Scientist: The target is tRNA-specific adenosine deaminase from an Alphaproteobacteria bacterium: MFVKVKKYWSKRVEYNMNEYFMKLALDLAKKSFKQNEIPVGCVLVNDKNEIISCASNSMVKNHDPTSHAEIVAIRKACKKLKTTKLLNFSIYTTLEPCLMCESLIISVGIKKIYFGAFSDNVKIHKRKIKNYFSSNNNYEFFGGFKEKECSDLIINALEKKR

The starting binder is a nanobody: QVQLQESGGGLVQAGGSLRLSCAVSGSGFTINQTDWYRQAPGKQRELVASLLGEDITFYADSVKGRFTITRDNAKNTVYLQMNSLKPEDTAVYYCHAVGYRRSDLTKVYEYWGQGTQVTVSS

The two are predicted to dock like this:
């Protein structure tokens, strides 16, 4: 007569928070790969771990060389929140930010930057300046999250465009 | 404990509409992401719709323009509005959620519902 209610408790799967946000960014990058873009994805998170915006590379779609995932995500967040500052935000991007993206990230006050692939390792927009602009001033760059997956996706996309 | 309970499935004629609900229960759980998956007999479970944060949505190409995912934060419930249903939409639909507990901001957890059957007759 009675149904066993608790037998369908879902199998709990546990992730590190930073790994989770990088996985989301990677999933966005995979979608942009299918859209003939260089596959970069980006997620912006506030200090309560709420996802505020995300984006993927849109340079080809928009005919706009500045439409990198990071730029698009920051612009979306600023428009949504009606502000030009993103204090206490974290940014998760599948590729090391180029100097343009880094400059915007610093300008809006994002101090925690997580990235996957190193630009030197995937041979894209090599950094001529080896230090980040805001060295020693509360800006933290953390690379290598899901590095192999992020790198392989970009390498495959560059090979296919040949 | 977090529980996801789907409802709103059933039998519907092609061209008709259904609204699926997924009630999320469990104190202290904050949702980052909710998804609807479906699994037809003999096929792999596939993503149908995603809602990231408050308003960021993604849809499978096969349902784009026909299905809409929304969330009511006051009721802690996720909806899938399914319009212009086709026989190919026949499947068990699963609610899926990823979130965290305020007591531990270093971890996220994912949970699955039990599924609700949707059958679309021609």
């Amino acid at each position: 007569m009675f149904v066993k209610v608790k037998k369908y408790w879902s199998k709990r799967v546990e992730y590190n928070m930073n790994e989770y946000f990088m996985k989301l960014a990677l999933d966005l990058a995979k979608k942009s790969f299918k859209q003939n873009e260089i596959p970069v994805g980006c997620v912006l998170v506030n200090d309560k771990n709420e996802i505020i915006s995300c984006a993927s590379n849109s340079m080809v779609k928009n005919h706009d060389p500045t439409s990198h995932a990071e730029i698009v995500a920051i612009r979306k967040a600023c428009k949504k929140l009606k502000t030009t500052k993103l204090l206490n935000f974290s940014i998760y991007t599948t590729l090391e930010p180029c100097l343009m993206c880094e400059s915007l990230i610093i300008s809006v006050g994002i101090k925690k930057i997580y990235f996957g692939a190193f630009s030197d390792n995937v041979k894209i927009h090599k950094r001529k300046i080896k230090n980040y602009f805001s060295s020693n001033n509360n800006y933290e760059f953390f690379g290598g999250f899901k590095e192999k997956e992020c790198s392989d996706l970009i390498i495959n996309a560059l090979e296919k465009k040949r | 404990q977090v529980q996801l309970q789907e409802s709103g499935g059933g039998l519907v004629q092609a061209g008709g509409s259904l609204r699926l609900s997924c009630a999320v229960s469990g104190s202290g759980f904050t949702i980052n992401q909710t998804d609807w998956y479906r699994q037809a007999p003999g096929k792999q479970r596939e993503l149908v719709a995603s809602l990231l944060g408050e308003d960021i949505t993604f849809y499978a190409d096969s349902v784009k323009g026909r299905f809409t995912i929304t969330r009511d934060n006051a009721k802690n419930t996720v909806y899938l509005q399914m319009n212009s249903l086709k026989p190919e939409d026949t499947a068990v639909y699963y609610c899926h959620a990823v979130g965290y507990r305020r007591s531990d901001l270093t971890k996220v957890y994912e949970y699955w519902g039990q599924g609700t059957q949707v059958t679309v007759s021609s």

How does it sit, numbering each chain sequentially?

Colleague: Its CDR3 runs along a target strand, with Thr106, Val108 and Glu110 making backbone hydrogen bonds to target Met17, Tyr15 and Val13. CDR1 meets the target's helical Tyr20, while CDR2 reaches target Leu28, Ser53, Cys54 and Lys80. All structures and binding outcomes here are computed, not measured.

Scientist: Is the Q33V/F58D design a poorer binder than the start?

Colleague: Yes, far poorer in the prediction, with no reliable placement. Valine cannot keep Gln33's hydrogen bond to target Tyr20, and aspartate puts charge where Phe58 covers target Leu28 and Cys54. Either could be responsible.

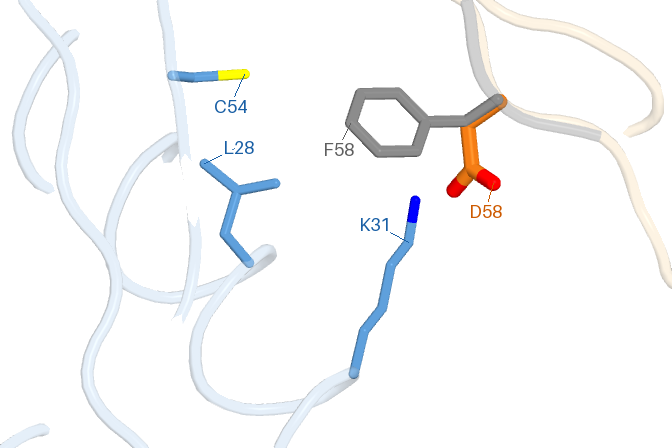
F58D overlaid on the earlier pose, with the old side chain gray, the new orange, and target Leu28, Lys31 and Cys54 blue. Here and below, any dashes link polar atoms that lie close in one sampled model; the text goes by what most predictions agree on, which may be fewer bonds.

Scientist: Could F58I give a tighter hold?

Colleague: No, the predicted hold stays similar, so Phe58 stays. Its ring rests on target Leu28 and Cys54, whereas isoleucine only grazes Leu28 and Lys31, suggesting that this packing contributes little.

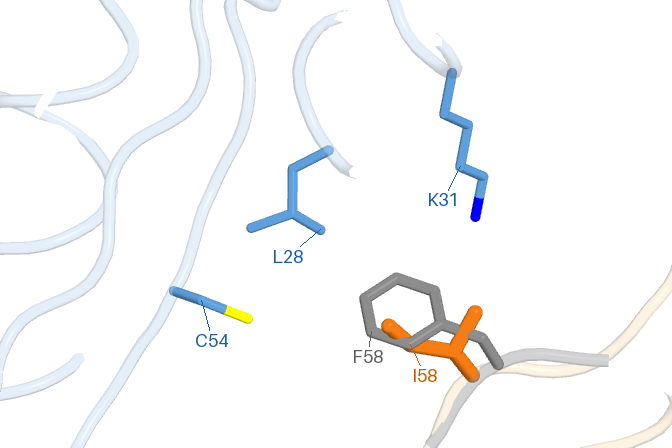
F58I beside target Leu28, Lys31 and Cys54.

Scientist: Is binding gained or reduced with Y100K/Y111R?

Colleague: Greatly reduced in the model, which finds no dependable pose. Binder Tyr100 originally lies against target Met17 and Asn49 and bonds to Lys48's backbone, while binder Tyr111 meets target Arg12. New positive charges near Lys48 and Arg12 may be repelled.

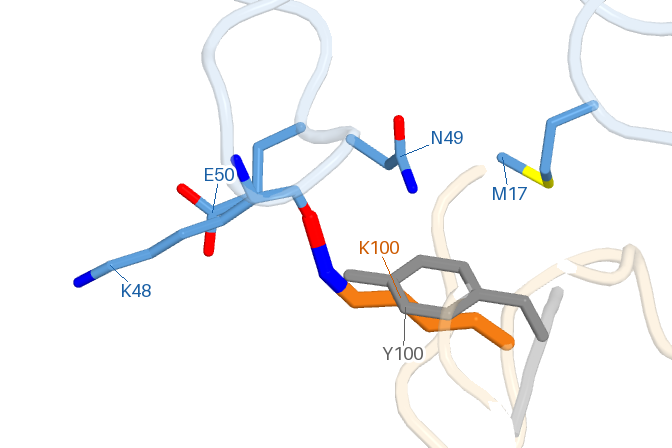
Y100K beside target Met17, Lys48 and Asn49.

Scientist: Is K107R/V108A a poorer binder than the running best?

Colleague: No, it is predicted to bind better, and both edits carry forward. Arginine keeps the salt bridge to target Glu14. Alanine gives up packing against target Tyr15 but retains the backbone bond and contact with Met17 and Tyr20. Binder Leu105 also gains a backbone hydrogen bond to target Asn49. The loop may seat better, though neither edit alone can be credited.

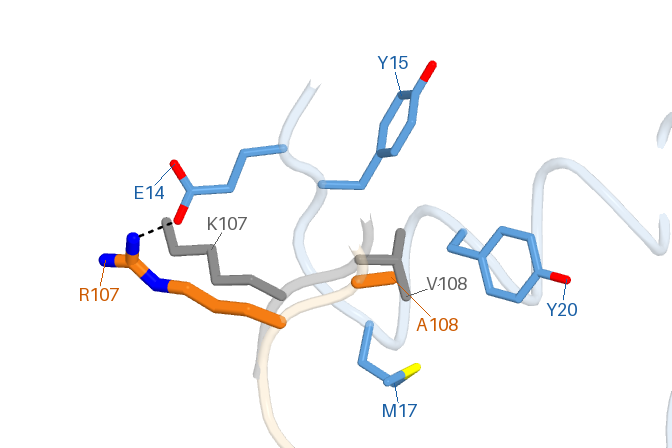
K107R/V108A beside target Glu14, Tyr15, Met17 and Tyr20.

Scientist: Could Q33T/L52I tighten the hold?

Colleague: No, a looser hold is predicted. Threonine still hydrogen-bonds to target Tyr20, and isoleucine in CDR2 adds target Ile51 to leucine's contact with Leu24. These contacts don't explain the loss.

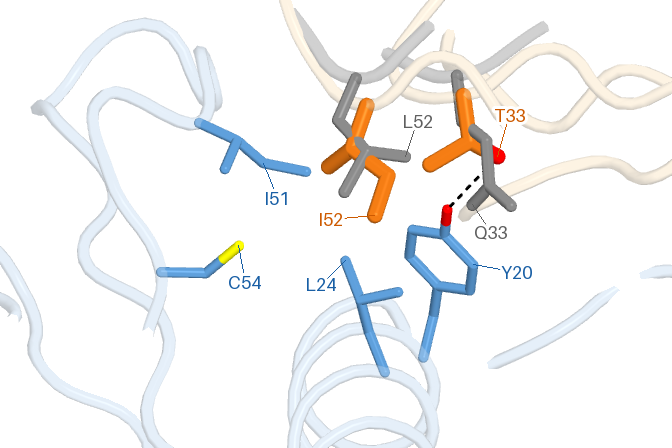
Q33T/L52I beside target Tyr20, Leu24 and Ile51.

Scientist: Is binding gained or reduced with N32L/E110P?

Colleague: Reduced in the prediction, and the pose shifts. Leucine trades Asn32's bond to the target's Asn49 backbone for contact with Met17. Proline loses Glu110's hydrogen bonds and packing with target Val13 and Tyr15. Binder Arg107 also loses its salt bridge, and Tyr109 comes away from target Arg12 and Glu14.

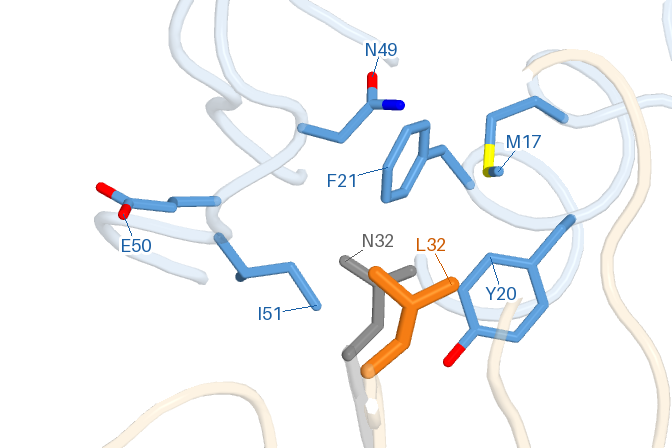
N32L beside target Met17, Tyr20 and Asn49.

Scientist: Is E110P alone a poorer binder than the running best?

Colleague: Yes, it is predicted to be far poorer, without a credible pose. Proline lacks an amide hydrogen and constrains the backbone, which probably breaks the pairing with target Val13. By comparison, N32L seems to soften that damage.

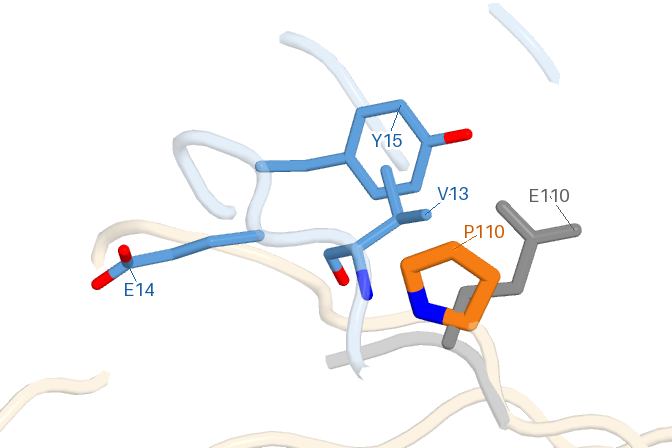
E110P overlaid on the earlier pose beside target Val13, Glu14 and Tyr15.

Scientist: Could A108G/Y109L give a tighter hold?

Colleague: No, the modelled hold is much looser and the placement uncertain. Glycine removes the methyl facing target Met17 and Tyr20 and adds flexibility, while leucine removes the ring lying against target Arg12 and Glu14. Either might unsettle the paired strand.

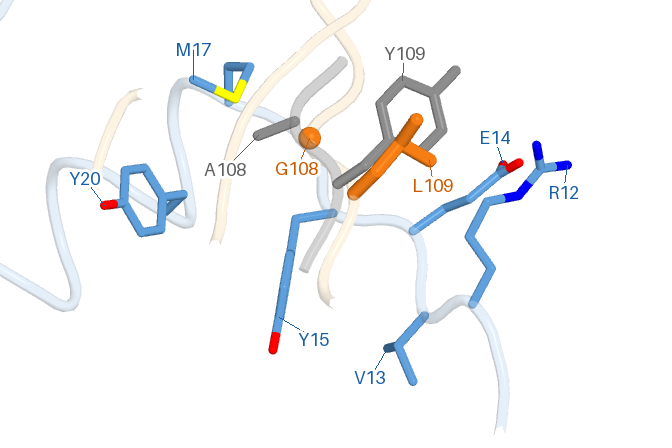
A108G/Y109L beside target Arg12, Glu14, Met17 and Tyr20.

Scientist: Is binding gained or reduced with N32L/L52I?

Colleague: Gained, by prediction, making this the running best. Binder Leu32 gives up the bond to target Asn49 but nestles against Met17, Tyr20 and Phe21. Binder Ile52 reaches target Ile51 as well as Leu24, although binder Phe58 leaves target Cys54. Nonpolar side chains plausibly suit this hydrophobic patch. Both edits appear in earlier losing designs, which points suspicion at their partners there, Q33T and E110P.

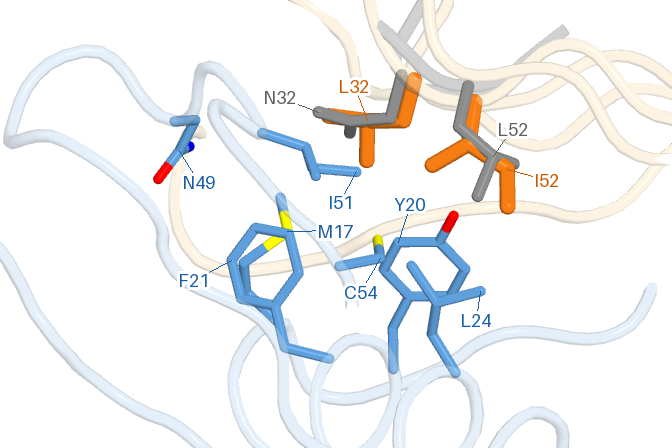
N32L/L52I beside target Met17, Tyr20, Phe21, Leu24 and Ile51.

Scientist: Is L105F/A108Q a poorer binder than the running best?

Colleague: Yes, far poorer as computed, with no trustworthy pose. Glutamine may crowd the spot where alanine meets target Met17 and Tyr20, or phenylalanine may disturb the backbone bond to target Asn49.

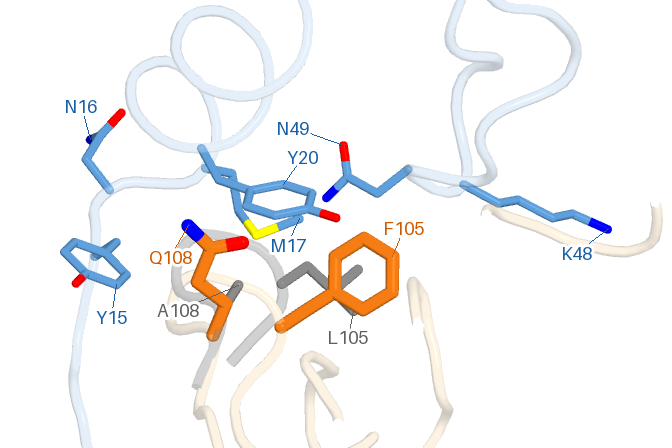
L105F/A108Q beside target Met17, Tyr20 and Asn49.

Scientist: Could A108N tighten the hold?

Colleague: No, a much looser hold is expected, and no clear pose emerges. Alanine sits against target Met17 and Tyr20 while its backbone pairs with Tyr15. Asparagine is probably too large or polar for that space.

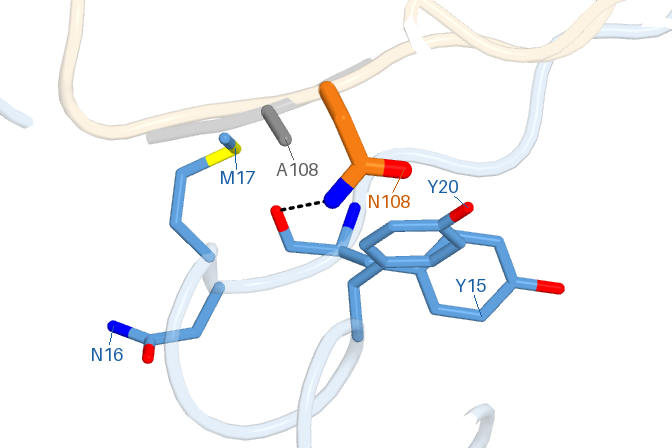
A108N beside target Tyr15, Met17 and Tyr20.

Scientist: Is binding gained or reduced with L105P?

Colleague: Gained in the model, so proline carries forward. The backbone bond to target Asn49 persists, and binder Leu32 loses contact with target Phe21, so contacts don't account for the gain. Proline may stiffen CDR3 in its bound shape.

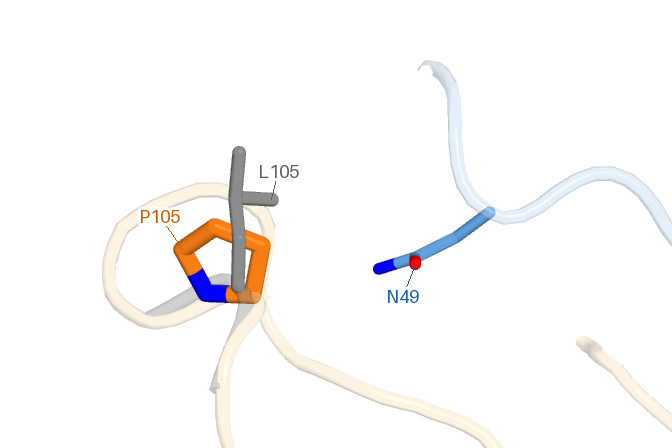
L105P beside target Asn49.

Scientist: Is A108V/Y109W a poorer binder than the running best?

Colleague: Yes, it is predicted to be poorer. Valine regains packing against target Tyr15 and tryptophan keeps tyrosine's contacts with target Arg12 and Glu14, but binder Pro105 loses its bond to target Asn49. The start also has valine and lacks that bond, hinting that bulk here displaces the loop, though tryptophan could contribute.

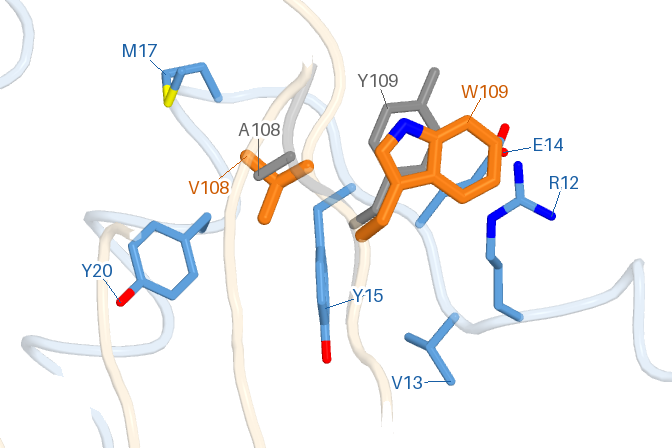
A108V/Y109W beside target Arg12, Glu14, Tyr15 and Tyr20.

Scientist: Could I56T give a tighter hold?

Colleague: No, the computed hold is looser. Isoleucine in CDR2 spans the target strand's Ser53 and Cys54, while the smaller, more polar threonine reaches only Cys54. New contacts from binder Leu32 and Phe58 to target Phe21 and Lys31 apparently don't compensate.

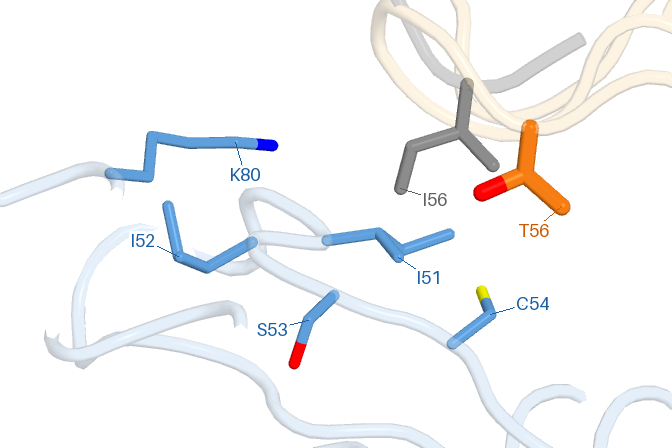
I56T beside target Ser53 and Cys54.

Scientist: Is binding gained or reduced with Y100G?

Colleague: Predicted binding is reduced. Tyrosine covers target Met17 and Asn49, whereas glycine scarcely reaches Met17. Losing the ring likely costs more than binder Phe58 gains by meeting target Lys31.

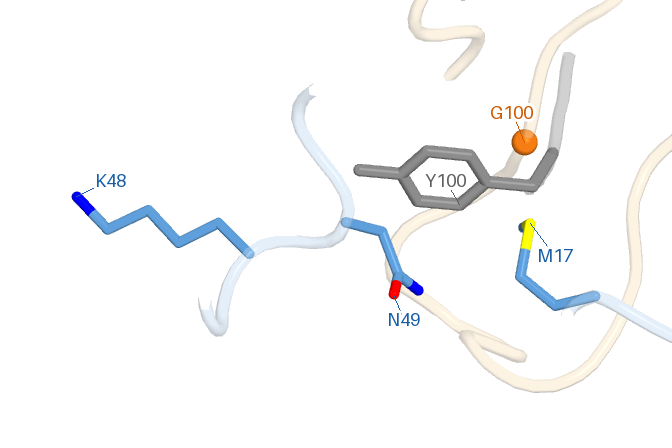
Y100G beside target Met17, Lys48 and Asn49.

Scientist: Is R107E/E110D a poorer binder than the running best?

Colleague: Yes, far poorer in the prediction. Binder Glu107 puts a negative charge beside target Glu14, replacing a salt bridge with likely repulsion. The shorter Asp110 keeps the backbone pairing with target Val13 but loses the hydrogen bond to Tyr15. Both may matter.

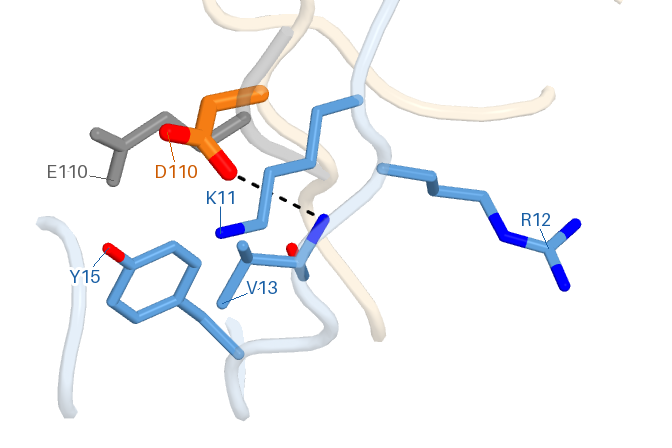
E110D beside target Val13 and Tyr15.

Scientist: Could E54D tighten the hold?

Colleague: No, the modelled hold stays similar, and Glu54 is retained. Neither side chain at this CDR2 position makes lasting contact with the target, which probably explains the indifference.

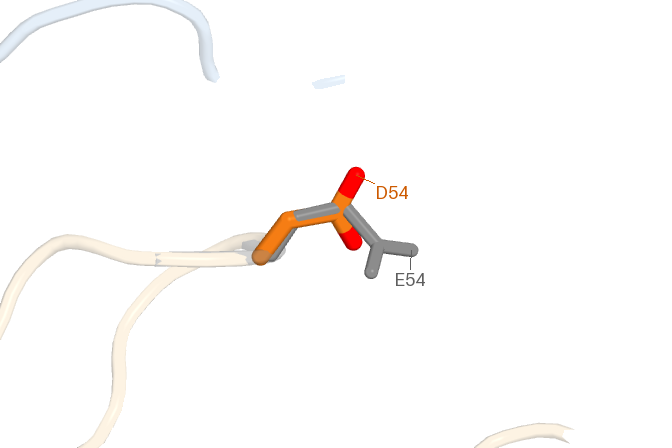
E54D, with no target residue near enough to draw.

Scientist: Which design is best overall?

Colleague: The one carrying N32L/L52I/L105P/K107R/V108A, which has a confidently modelled interface and is predicted to bind far better than the start: QVQLQESGGGLVQAGGSLRLSCAVSGSGFTILQTDWYRQAPGKQRELVASLIGEDITFYADSVKGRFTITRDNAKNTVYLQMNSLKPEDTAVYYCHAVGYRRSDPTRAYEYWGQGTQVTVSS

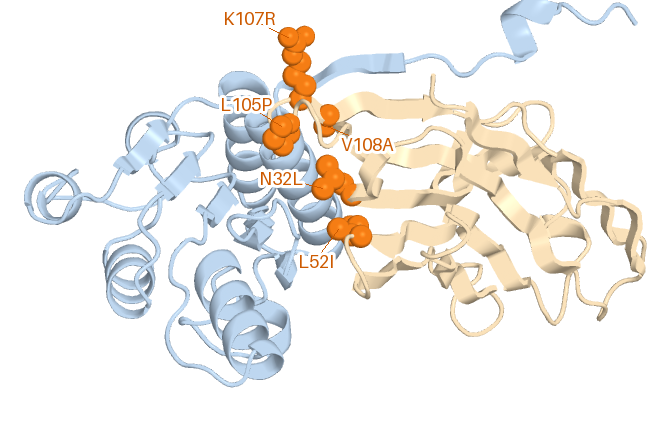
The final complex, with the target pale blue, the binder pale orange and side chains changed from the start as orange spheres.

Scientist: What does this target want from a binder?

Colleague: The predictions favor a CDR3 whose backbone pairs with target Val13, Tyr15 and Met17. Along that loop, they favor proline at 105, a positive charge at 107 facing target Glu14, a small alanine at 108, and glutamate at 110 reaching target Tyr15. Tyrosine at 100 supplies useful packing, and those at 109 and 111 may too, though neither is changed alone.

In the other loops, they favor hydrophobic Leu32 and Ile52 together against the target's patch around Tyr20, Leu24 and Ile51, with binder Gln33 and Ile56 retained. Binder positions 54 and 58 tolerate the conservative edits tried. The predictions argue against proline at 110, asparagine at 108, glycine at 100 and threonine at 56. Less certainly, because the evidence comes from paired edits, they also disfavor a negative charge at 107 and either glycine or extra bulk at 108.